Researcher: The target is transcription factor MBF1 from Pleistophoridae.

Target sequence: MSDQDTKPLIIKKYVKKSVKQEEEVSRLVKLDVKGTKIMVHARENMKMTQKDLAGKINKPVSVVRDIEKGEEVERSVVEMVEKTLGVKVLGGK

Starting antibody Fv, with heavy (HC) and light (LC) chains each numbered sequentially: VH: EVQLVESGGGLVQPGGSLRLSCAASGFTISNTFMHWVRQAPGKGLEWVAYINPSEGFTSYADSVKGRFTISADTSKNTAYLQMNSLRAEDTAVYYCARGSDSIPSPFLFYYWGQGTLVTVSS VL: DIQMTQSPSSLSASVGDRVTITCRASQSISNDLAWYQQKPGKAPKLLIYSASSLASGVPSRFSGSRSGTDFTLTISSLQPEDFATYYCQQGFLGIVTFGQGTKVEIK

Backbone model:
Amino acid sequence: MSDQDTKPLIIKKYVKKSVKQEEEVSRLVKLDVKGTKIMVHARENMKMTQKDLAGKINKPVSVVRDIEKGEEVERSVVEMVEKTLGVKVLGGK
Amino acid sequence: EVQLVESGGGLVQPGGSLRLSCAASGFTISNTFMHWVRQAPGKGLEWVAYINPSEGFTSYADSVKGRFTISADTSKNTAYLQMNSLRAEDTAVYYCARGSDSIPSPFLFYYWGQGTLVTVSS
Amino acid sequence: DIQMTQSPSSLSASVGDRVTITCRASQSISNDLAWYQQKPGKAPKLLIYSASSLASGVPSRFSGSRSGTDFTLTISSLQPEDFATYYCQQGFLGIVTFGQGTKVEIK
């Protein structure tokens, strides 16, 4: 079996977070503990359940639940969450 | 009550820079998202950017990314729009806006300022 | 990005007419749709939020509805003060997009 990447998607993968972590952009990410806390706090401050947020980003509730558990998810989905909640959850600041 | 007052508009040459201010009163900007919306003469509304002042999170329309920077100074209860590398198509009335405390969406614009005109012309 | 296609671009109607303005989203935006009224020289005024909820102080002749990705603003009996330009706006996915506007002229 083979994964067929388009050329733009091949350029990046997973390098350690260190100093030169990366100009590369991974398609899959996961939140660390600090990021999940920021996400949950922001969502609850807006009085939204996980289902409410899922509706706001047009995704199944399982996607929001998985992100908040620190599971791998597409970076683009996390960016939708960040823009919807007005917070940064990747990188923990 | 709630007021938003824009200032800093004026005439500027292409390639120039300008900083707009949105002075807020009647509420604390750190409790809400602050938005800039512009309208070219005779044209429709175009959203420009927002900031969540409590987190420092910013988001921009593609048309202004890399050229405009939204910021906030919570001690002055003021939001700013720094506009660099200005182009003729940036000519517009610039409004700042926010949502209502009673309406639970930060992407609705219940309160608007009066607008400040930016003209980019040789 | 989500495209908001508003129609018609302008219309003329008589006082008392029922006026309907339509806004179509290029993808599902749930109920995250607002309507604004703007009179010349003034900032926009929020009329409808969440597709069908009437904002405070807005006359009951204004109403909003949704069918899938099609949203409608209705003025049940047009009044002289309703001469204005109307905009739809979505805020879904943390992205704000306006329709291009509908100018309502009163005969």

Modeller: All structures and binding effects here are model predictions, and experiments could show otherwise.

Researcher: Is arginine in place of HC Ser59, with valine in place of LC Leu93, a gain-of-binding variant?

Modeller: No, predicted binding falls sharply, and no reliable pose emerges. Ser59 grazes target Lys83, which arginine might repel, while shorter valine may lose Leu93's hold on target Ile57.

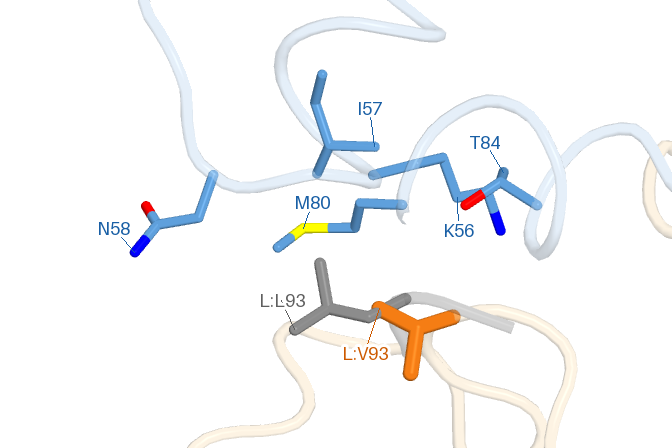
Valine in place of LC Leu93 near target Ile57 and Met80, with the old side chain gray, the new orange and target residues blue. These views use one predicted model apiece and draw its polar contacts as dashes; the text follows the consensus of the predictions, so the two can differ.

Researcher: Which way, if any, do methionine in place of LC Asp32 and glutamine in place of LC Leu93 move binding?

Modeller: Far downward in the prediction, with docking uncertain. Methionine cannot keep Asp32's salt bridge to target Lys56, and polar glutamine probably suits target Ile57 poorly.

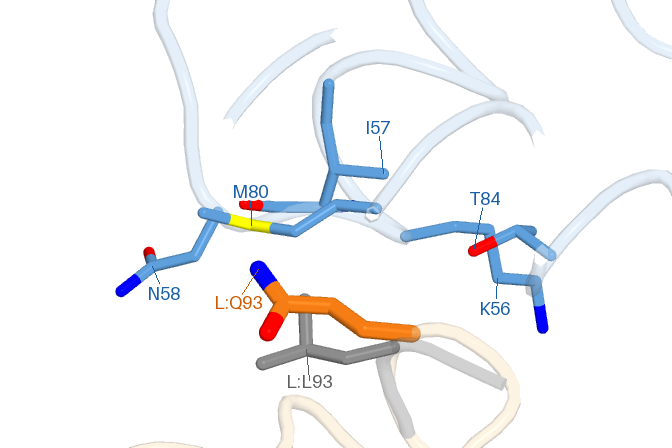
Glutamine in place of LC Leu93, overlaid on the parent's pose near target Ile57.

Researcher: How would you classify glutamine in place of HC Phe33 with tryptophan in place of LC Asp32?

Modeller: Strongly affinity-reducing, as modelled, with no dependable pose. The variant gives up both the ring against target Met46 and Gly86 and the charge paired with target Lys56. Either could matter.

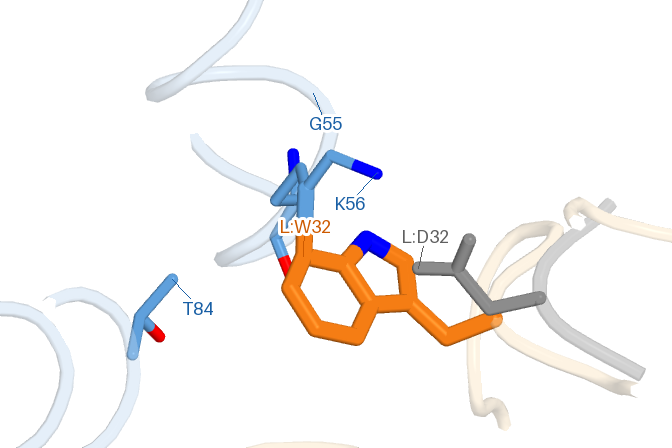
Tryptophan in place of LC Asp32 near target Lys56.

Researcher: How do glutamate in place of HC Tyr50 and tryptophan in place of HC Pro106 change engagement?

Modeller: Predicted engagement weakens greatly, leaving the placement unresolved. Tyr50 hydrogen-bonds to target Lys83's backbone, which glutamate's carboxylate likely cannot mimic. Tryptophan may crowd target Met46, where compact proline rests.

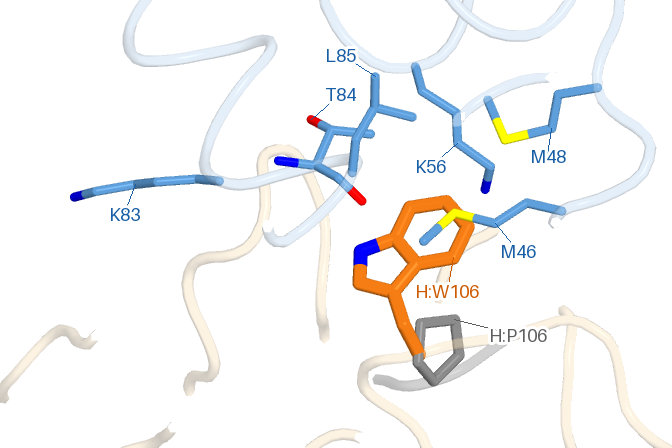
Tryptophan in place of HC Pro106 near target Met46 and Met48.

Researcher: Can glutamine in place of HC Phe57, with tryptophan in place of LC Leu93, out-bind the parent?

Modeller: No, it is predicted to fall far short, without a settled pose. Phe57 lies across target Glu82, Lys83 and Gly86 through Lys88, a surface glutamine probably covers poorly. Tryptophan may also be too large beside target Ile57.

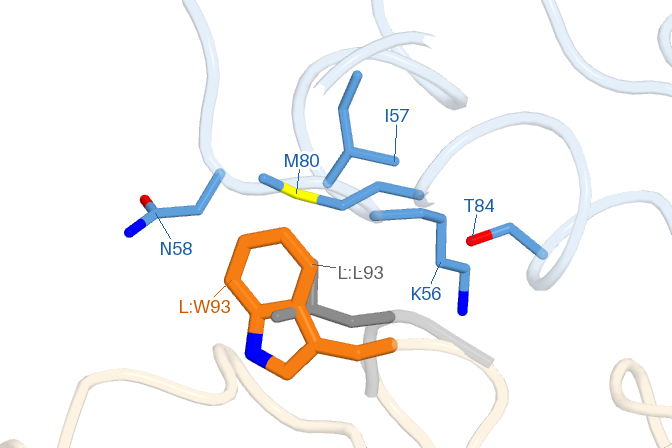
Tryptophan in place of LC Leu93, overlaid on the parent's pose near target Ile57.

Researcher: Do lysine in place of HC Tyr50 and isoleucine in place of HC Phe107 gain binding?

Modeller: No, the computed loss is large and the pose unreliable. The rings touching target Gly86 and Thr84, respectively, are gone, and lysine brings positive charge near target Lys83. The starting design remains the parent.

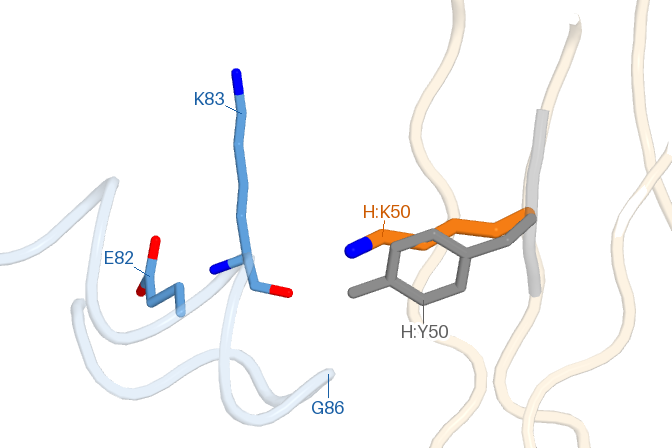
Lysine in place of HC Tyr50, overlaid on the parent's pose near target Lys83 and Gly86.

Researcher: Where do histidine in place of HC Glu55 and serine in place of LC Gly94 move binding?

Modeller: Upward, by prediction, so this becomes the parent. Histidine keeps glutamate's contact with target Val87. Where glycine only brushed the target, serine hydrogen-bonds to Thr84 and makes a backbone hydrogen bond with Lys83. An unfavorable approach of HC Lys65 to target Lys83 also disappears. Serine's bonds plausibly help, though its effect is not isolated.

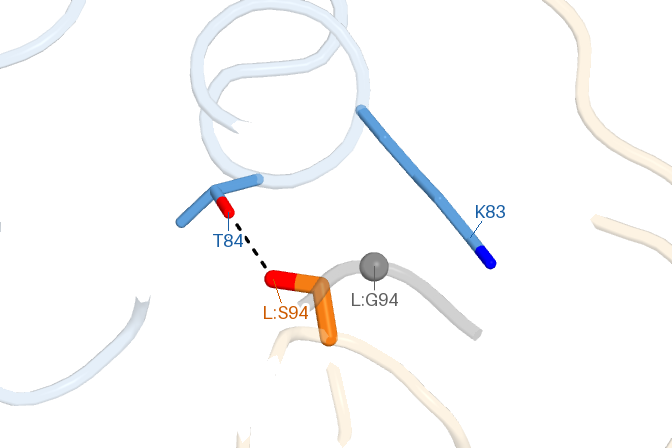
Serine in place of LC Gly94 near target Lys83 and Thr84.

Researcher: What class fits tryptophan in place of HC Asn52 with aspartate in place of HC Pro106?

Modeller: Markedly affinity-reducing in the model, with no trustworthy docking. Asn52 hydrogen-bonds to target Gly86's backbone, where tryptophan may not fit, and aspartate puts charge beside nonpolar target Met46.

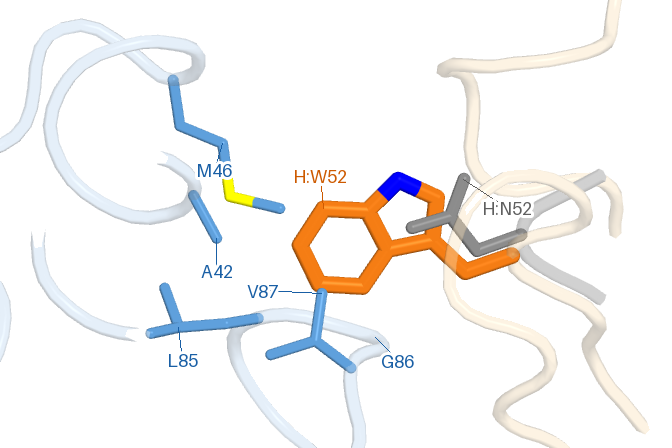
Tryptophan in place of HC Asn52, overlaid on the parent's pose near target Gly86.

Researcher: What happens to engagement with tyrosine in place of HC Phe57 and arginine in place of HC Gly99?

Modeller: It is predicted to strengthen greatly, and both substitutions carry forward. Tyrosine covers the same surface as phenylalanine. Gly99 had no steady contact, whereas arginine reaches target Met46 and hydrogen-bonds to its backbone. HC Pro104 also meets target Asp52, although LC Ser94 loses target Lys83. Arginine's reach is a likely contributor, but the two changes are not separated.

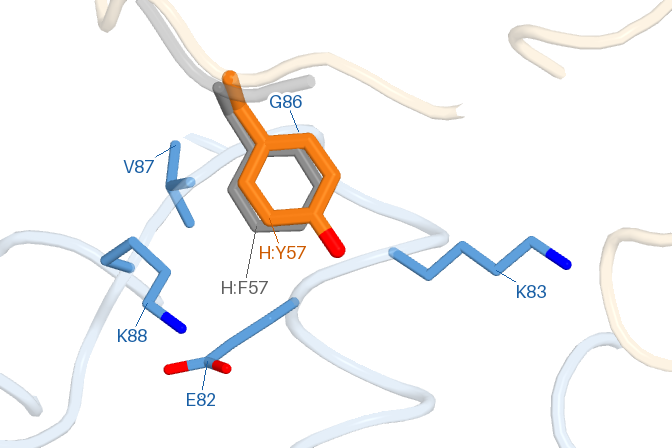
Tyrosine in place of HC Phe57 near target Glu82, Lys83 and Gly86 through Lys88.

Researcher: Can phenylalanine in place of HC Ile103, with tyrosine in place of LC Phe92, out-bind the parent?

Modeller: No, expected binding is much weaker. Position 103 still only skims target Met46, while Tyr92 keeps its contact with target Asn58 and adds a hydrogen bond. These contacts do not explain the loss.

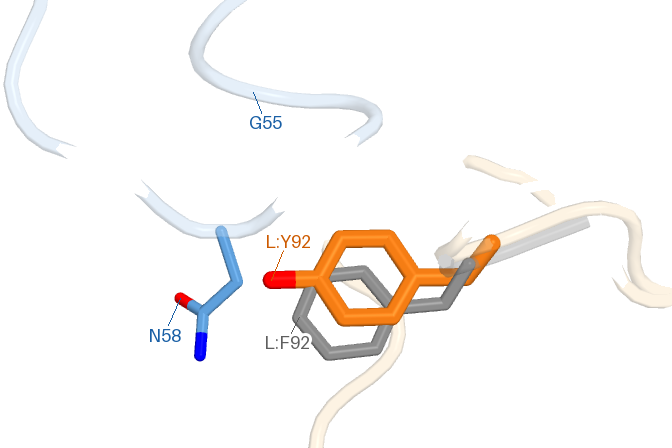
Tyrosine in place of LC Phe92 near target Asn58.

Researcher: Is there a binding gain from tyrosine in place of LC Leu93 and asparagine in place of LC Ser94?

Modeller: No, predicted binding drops. Tyrosine retains the contacts with target Ile57, Asn58 and Met80, and asparagine still bonds to target Thr84. However, HC Phe107 leaves Thr84 and LC Gly91 loses its backbone bond to target Lys56, suggesting that the larger side chains unsettle their neighbors.

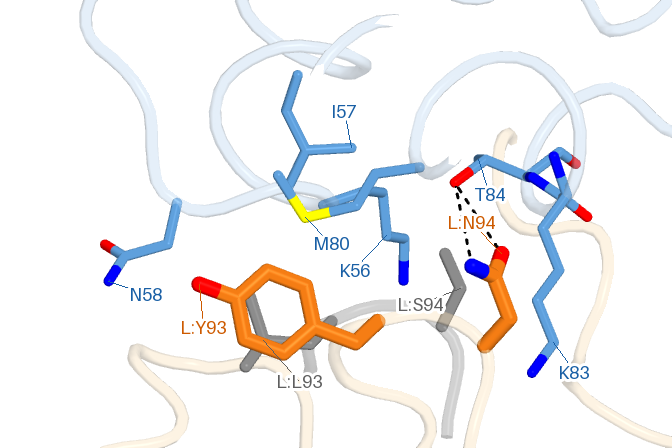
Tyrosine in place of LC Leu93 and asparagine in place of LC Ser94 near target Ile57 and Thr84.

Researcher: In what direction do tryptophan in place of HC Phe33 and methionine in place of HC Arg99 take binding?

Modeller: Steeply downward, as computed, with the pose in doubt. Methionine cannot supply arginine's hydrogen bond to target Met46, and tryptophan may overfill the space by target Leu85 and Gly86.

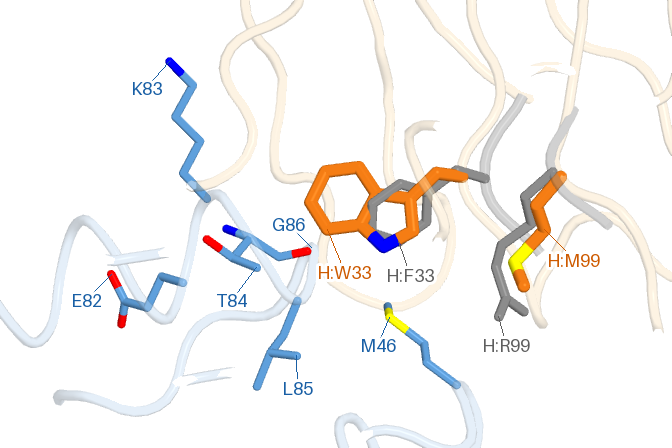
Tryptophan in place of HC Phe33 and methionine in place of HC Arg99, overlaid on the parent's pose near target Met46.

Researcher: How do you class asparagine in place of HC Phe107 with aspartate in place of LC Phe92?

Modeller: Severely affinity-reducing by prediction, with no convincing arrangement. The rings lie against target Thr84 and Asn58, respectively, and small polar replacements probably cannot match that coverage.

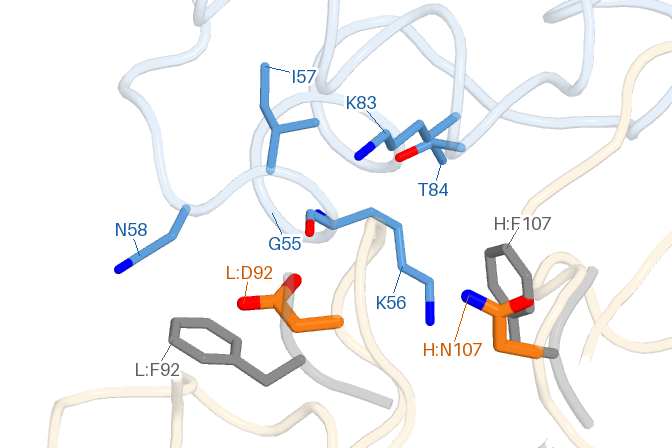
Asparagine in place of HC Phe107 and aspartate in place of LC Phe92 near target Thr84 and Asn58.

Researcher: How does engagement respond to leucine in place of HC Phe33 and aspartate in place of HC Ser105?

Modeller: Modelled engagement strengthens, making this the parent. Aspartate turns serine's hydrogen bond with target Lys56 into a salt bridge. Leucine keeps target Met46 but releases Leu85 and Gly86, while HC Asn52 gains a bond to Leu85's backbone and HC Pro106 reaches target Met48. Charge pairing and reduced bulk may both contribute.

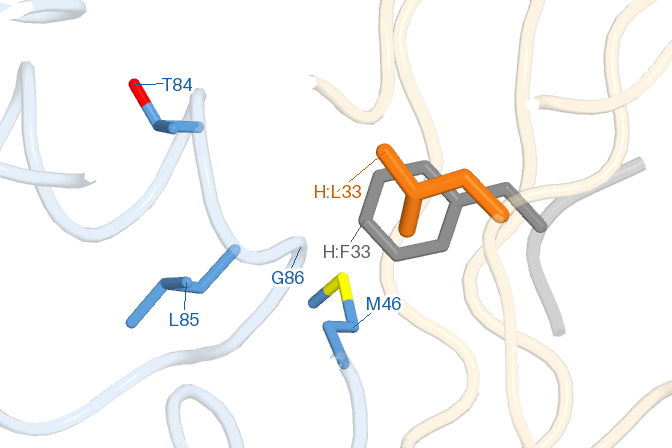
Leucine in place of HC Phe33 near target Met46, Leu85 and Gly86.

Researcher: Can arginine in place of HC Leu33, with serine in place of LC Ile95, beat the parent?

Modeller: No, it falls short in predicted binding. Arginine keeps target Met46 and bonds to target Leu85's backbone, but HC Asn52 loses its bond there, and HC Phe107 leaves target Thr84. Position 95 hardly meets target Lys83 either way. The new contacts apparently do not repay the losses.

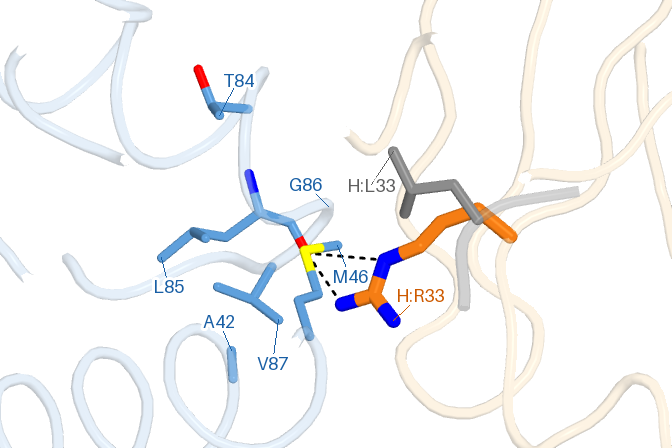
Arginine in place of HC Leu33 near target Met46 and Leu85.

Researcher: Do tryptophan in place of HC Leu33 and leucine in place of HC Tyr50 make a gain-of-binding variant?

Modeller: No, predicted binding collapses and the pose is indeterminate. Leucine lacks the hydroxyl for bonding to target Lys83's backbone, and tryptophan may again be too bulky beside target Met46.

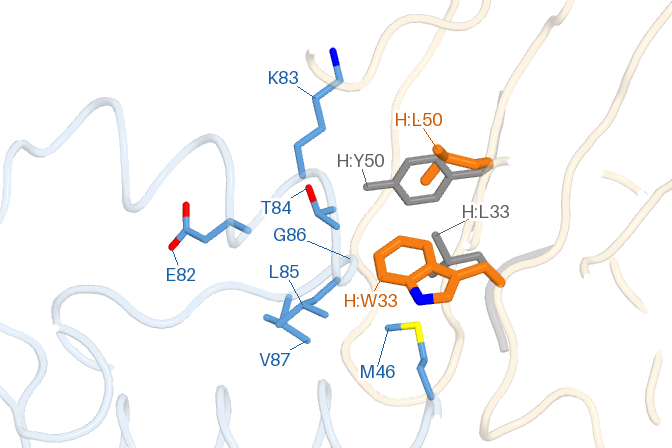
Tryptophan in place of HC Leu33 and leucine in place of HC Tyr50, overlaid on the parent's pose near target Met46 and Lys83.

Researcher: Which way does binding go with phenylalanine in place of HC Tyr57 and glycine in place of LC Leu93?

Modeller: Downward, in the model. Phenylalanine loses target Glu82. Glycine gives up target Ile57, Met80 and the backbone bond with Lys56, which looks like the greater cost.

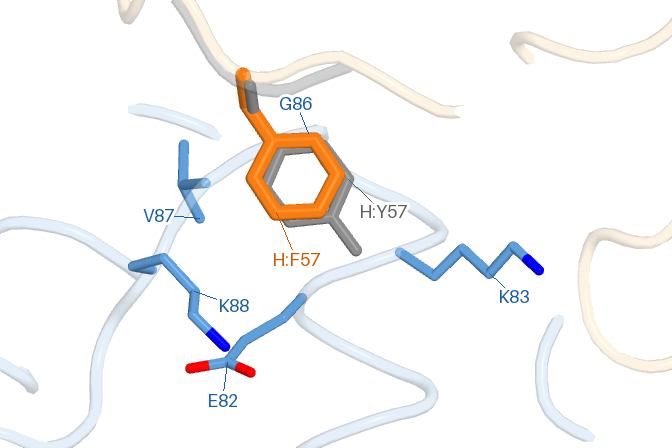
Phenylalanine in place of HC Tyr57 near target Glu82 and Val87.

Researcher: How would you classify glutamine in place of HC Tyr50 with glutamate in place of LC Ser94?

Modeller: Strongly affinity-reducing, as predicted. Glutamine preserves the bond to target Lys83's backbone but loses target Gly86, so that bond alone seems insufficient. Glutamate touches Lys83 but forfeits serine's bond to target Thr84, and LC Leu93 slips off target Met80.

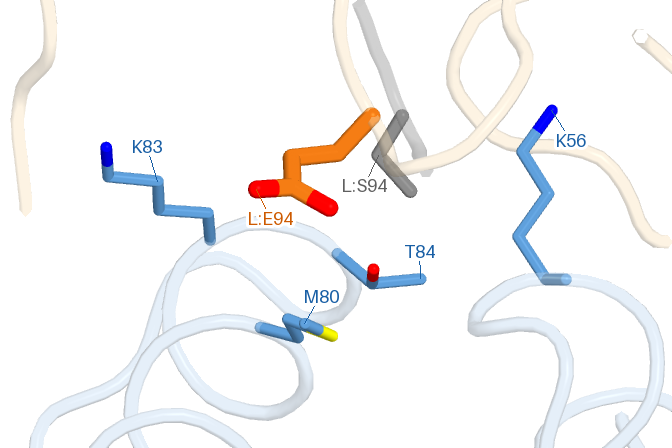
Glutamate in place of LC Ser94 near target Lys83 and Thr84.

Researcher: Which design is best overall?

Modeller: The one carrying HC Leu33, His55, Tyr57, Arg99 and Asp105 with LC Ser94. It has a confidently modelled interface and is predicted to bind far better than the start.

Its sequence: VH: EVQLVESGGGLVQPGGSLRLSCAASGFTISNTLMHWVRQAPGKGLEWVAYINPSHGYTSYADSVKGRFTISADTSKNTAYLQMNSLRAEDTAVYYCARRSDSIPDPFLFYYWGQGTLVTVSS VL: DIQMTQSPSSLSASVGDRVTITCRASQSISNDLAWYQQKPGKAPKLLIYSASSLASGVPSRFSGSRSGTDFTLTISSLQPEDFATYYCQQGFLSIVTFGQGTKVEIK

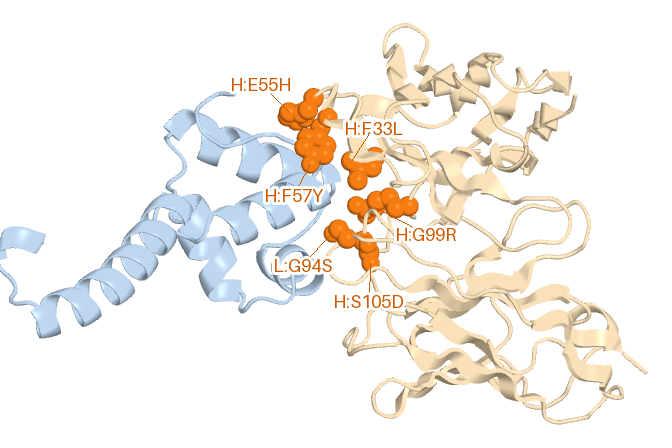
The final complex, with the target pale blue, the binder pale orange and side chains differing from the start as orange spheres.

Researcher: What does this target want from a binder?

Modeller: The predictions favor acidic residues at LC 32 and HC 105 flanking target Lys56. They favor hydrogen bonds to the target's backbone, from HC Tyr50 to Lys83, HC Asn52 to Leu85 and Gly86, and HC Arg99 to Met46, plus a small hydroxyl at LC 94 for target Thr84.

Around these, they favor aromatic rings at HC 57, HC 107 and LC 92, leucine at LC 93 against target Ile57 and Met80, and modest nonpolar residues at HC 33 and 106 against target Met46.

Because substitutions came in pairs, individual preferences remain inferences. Still, the predictions argue against tryptophan at these contacts, replacing HC Tyr50 or LC Leu93, and trading interface rings for polar side chains.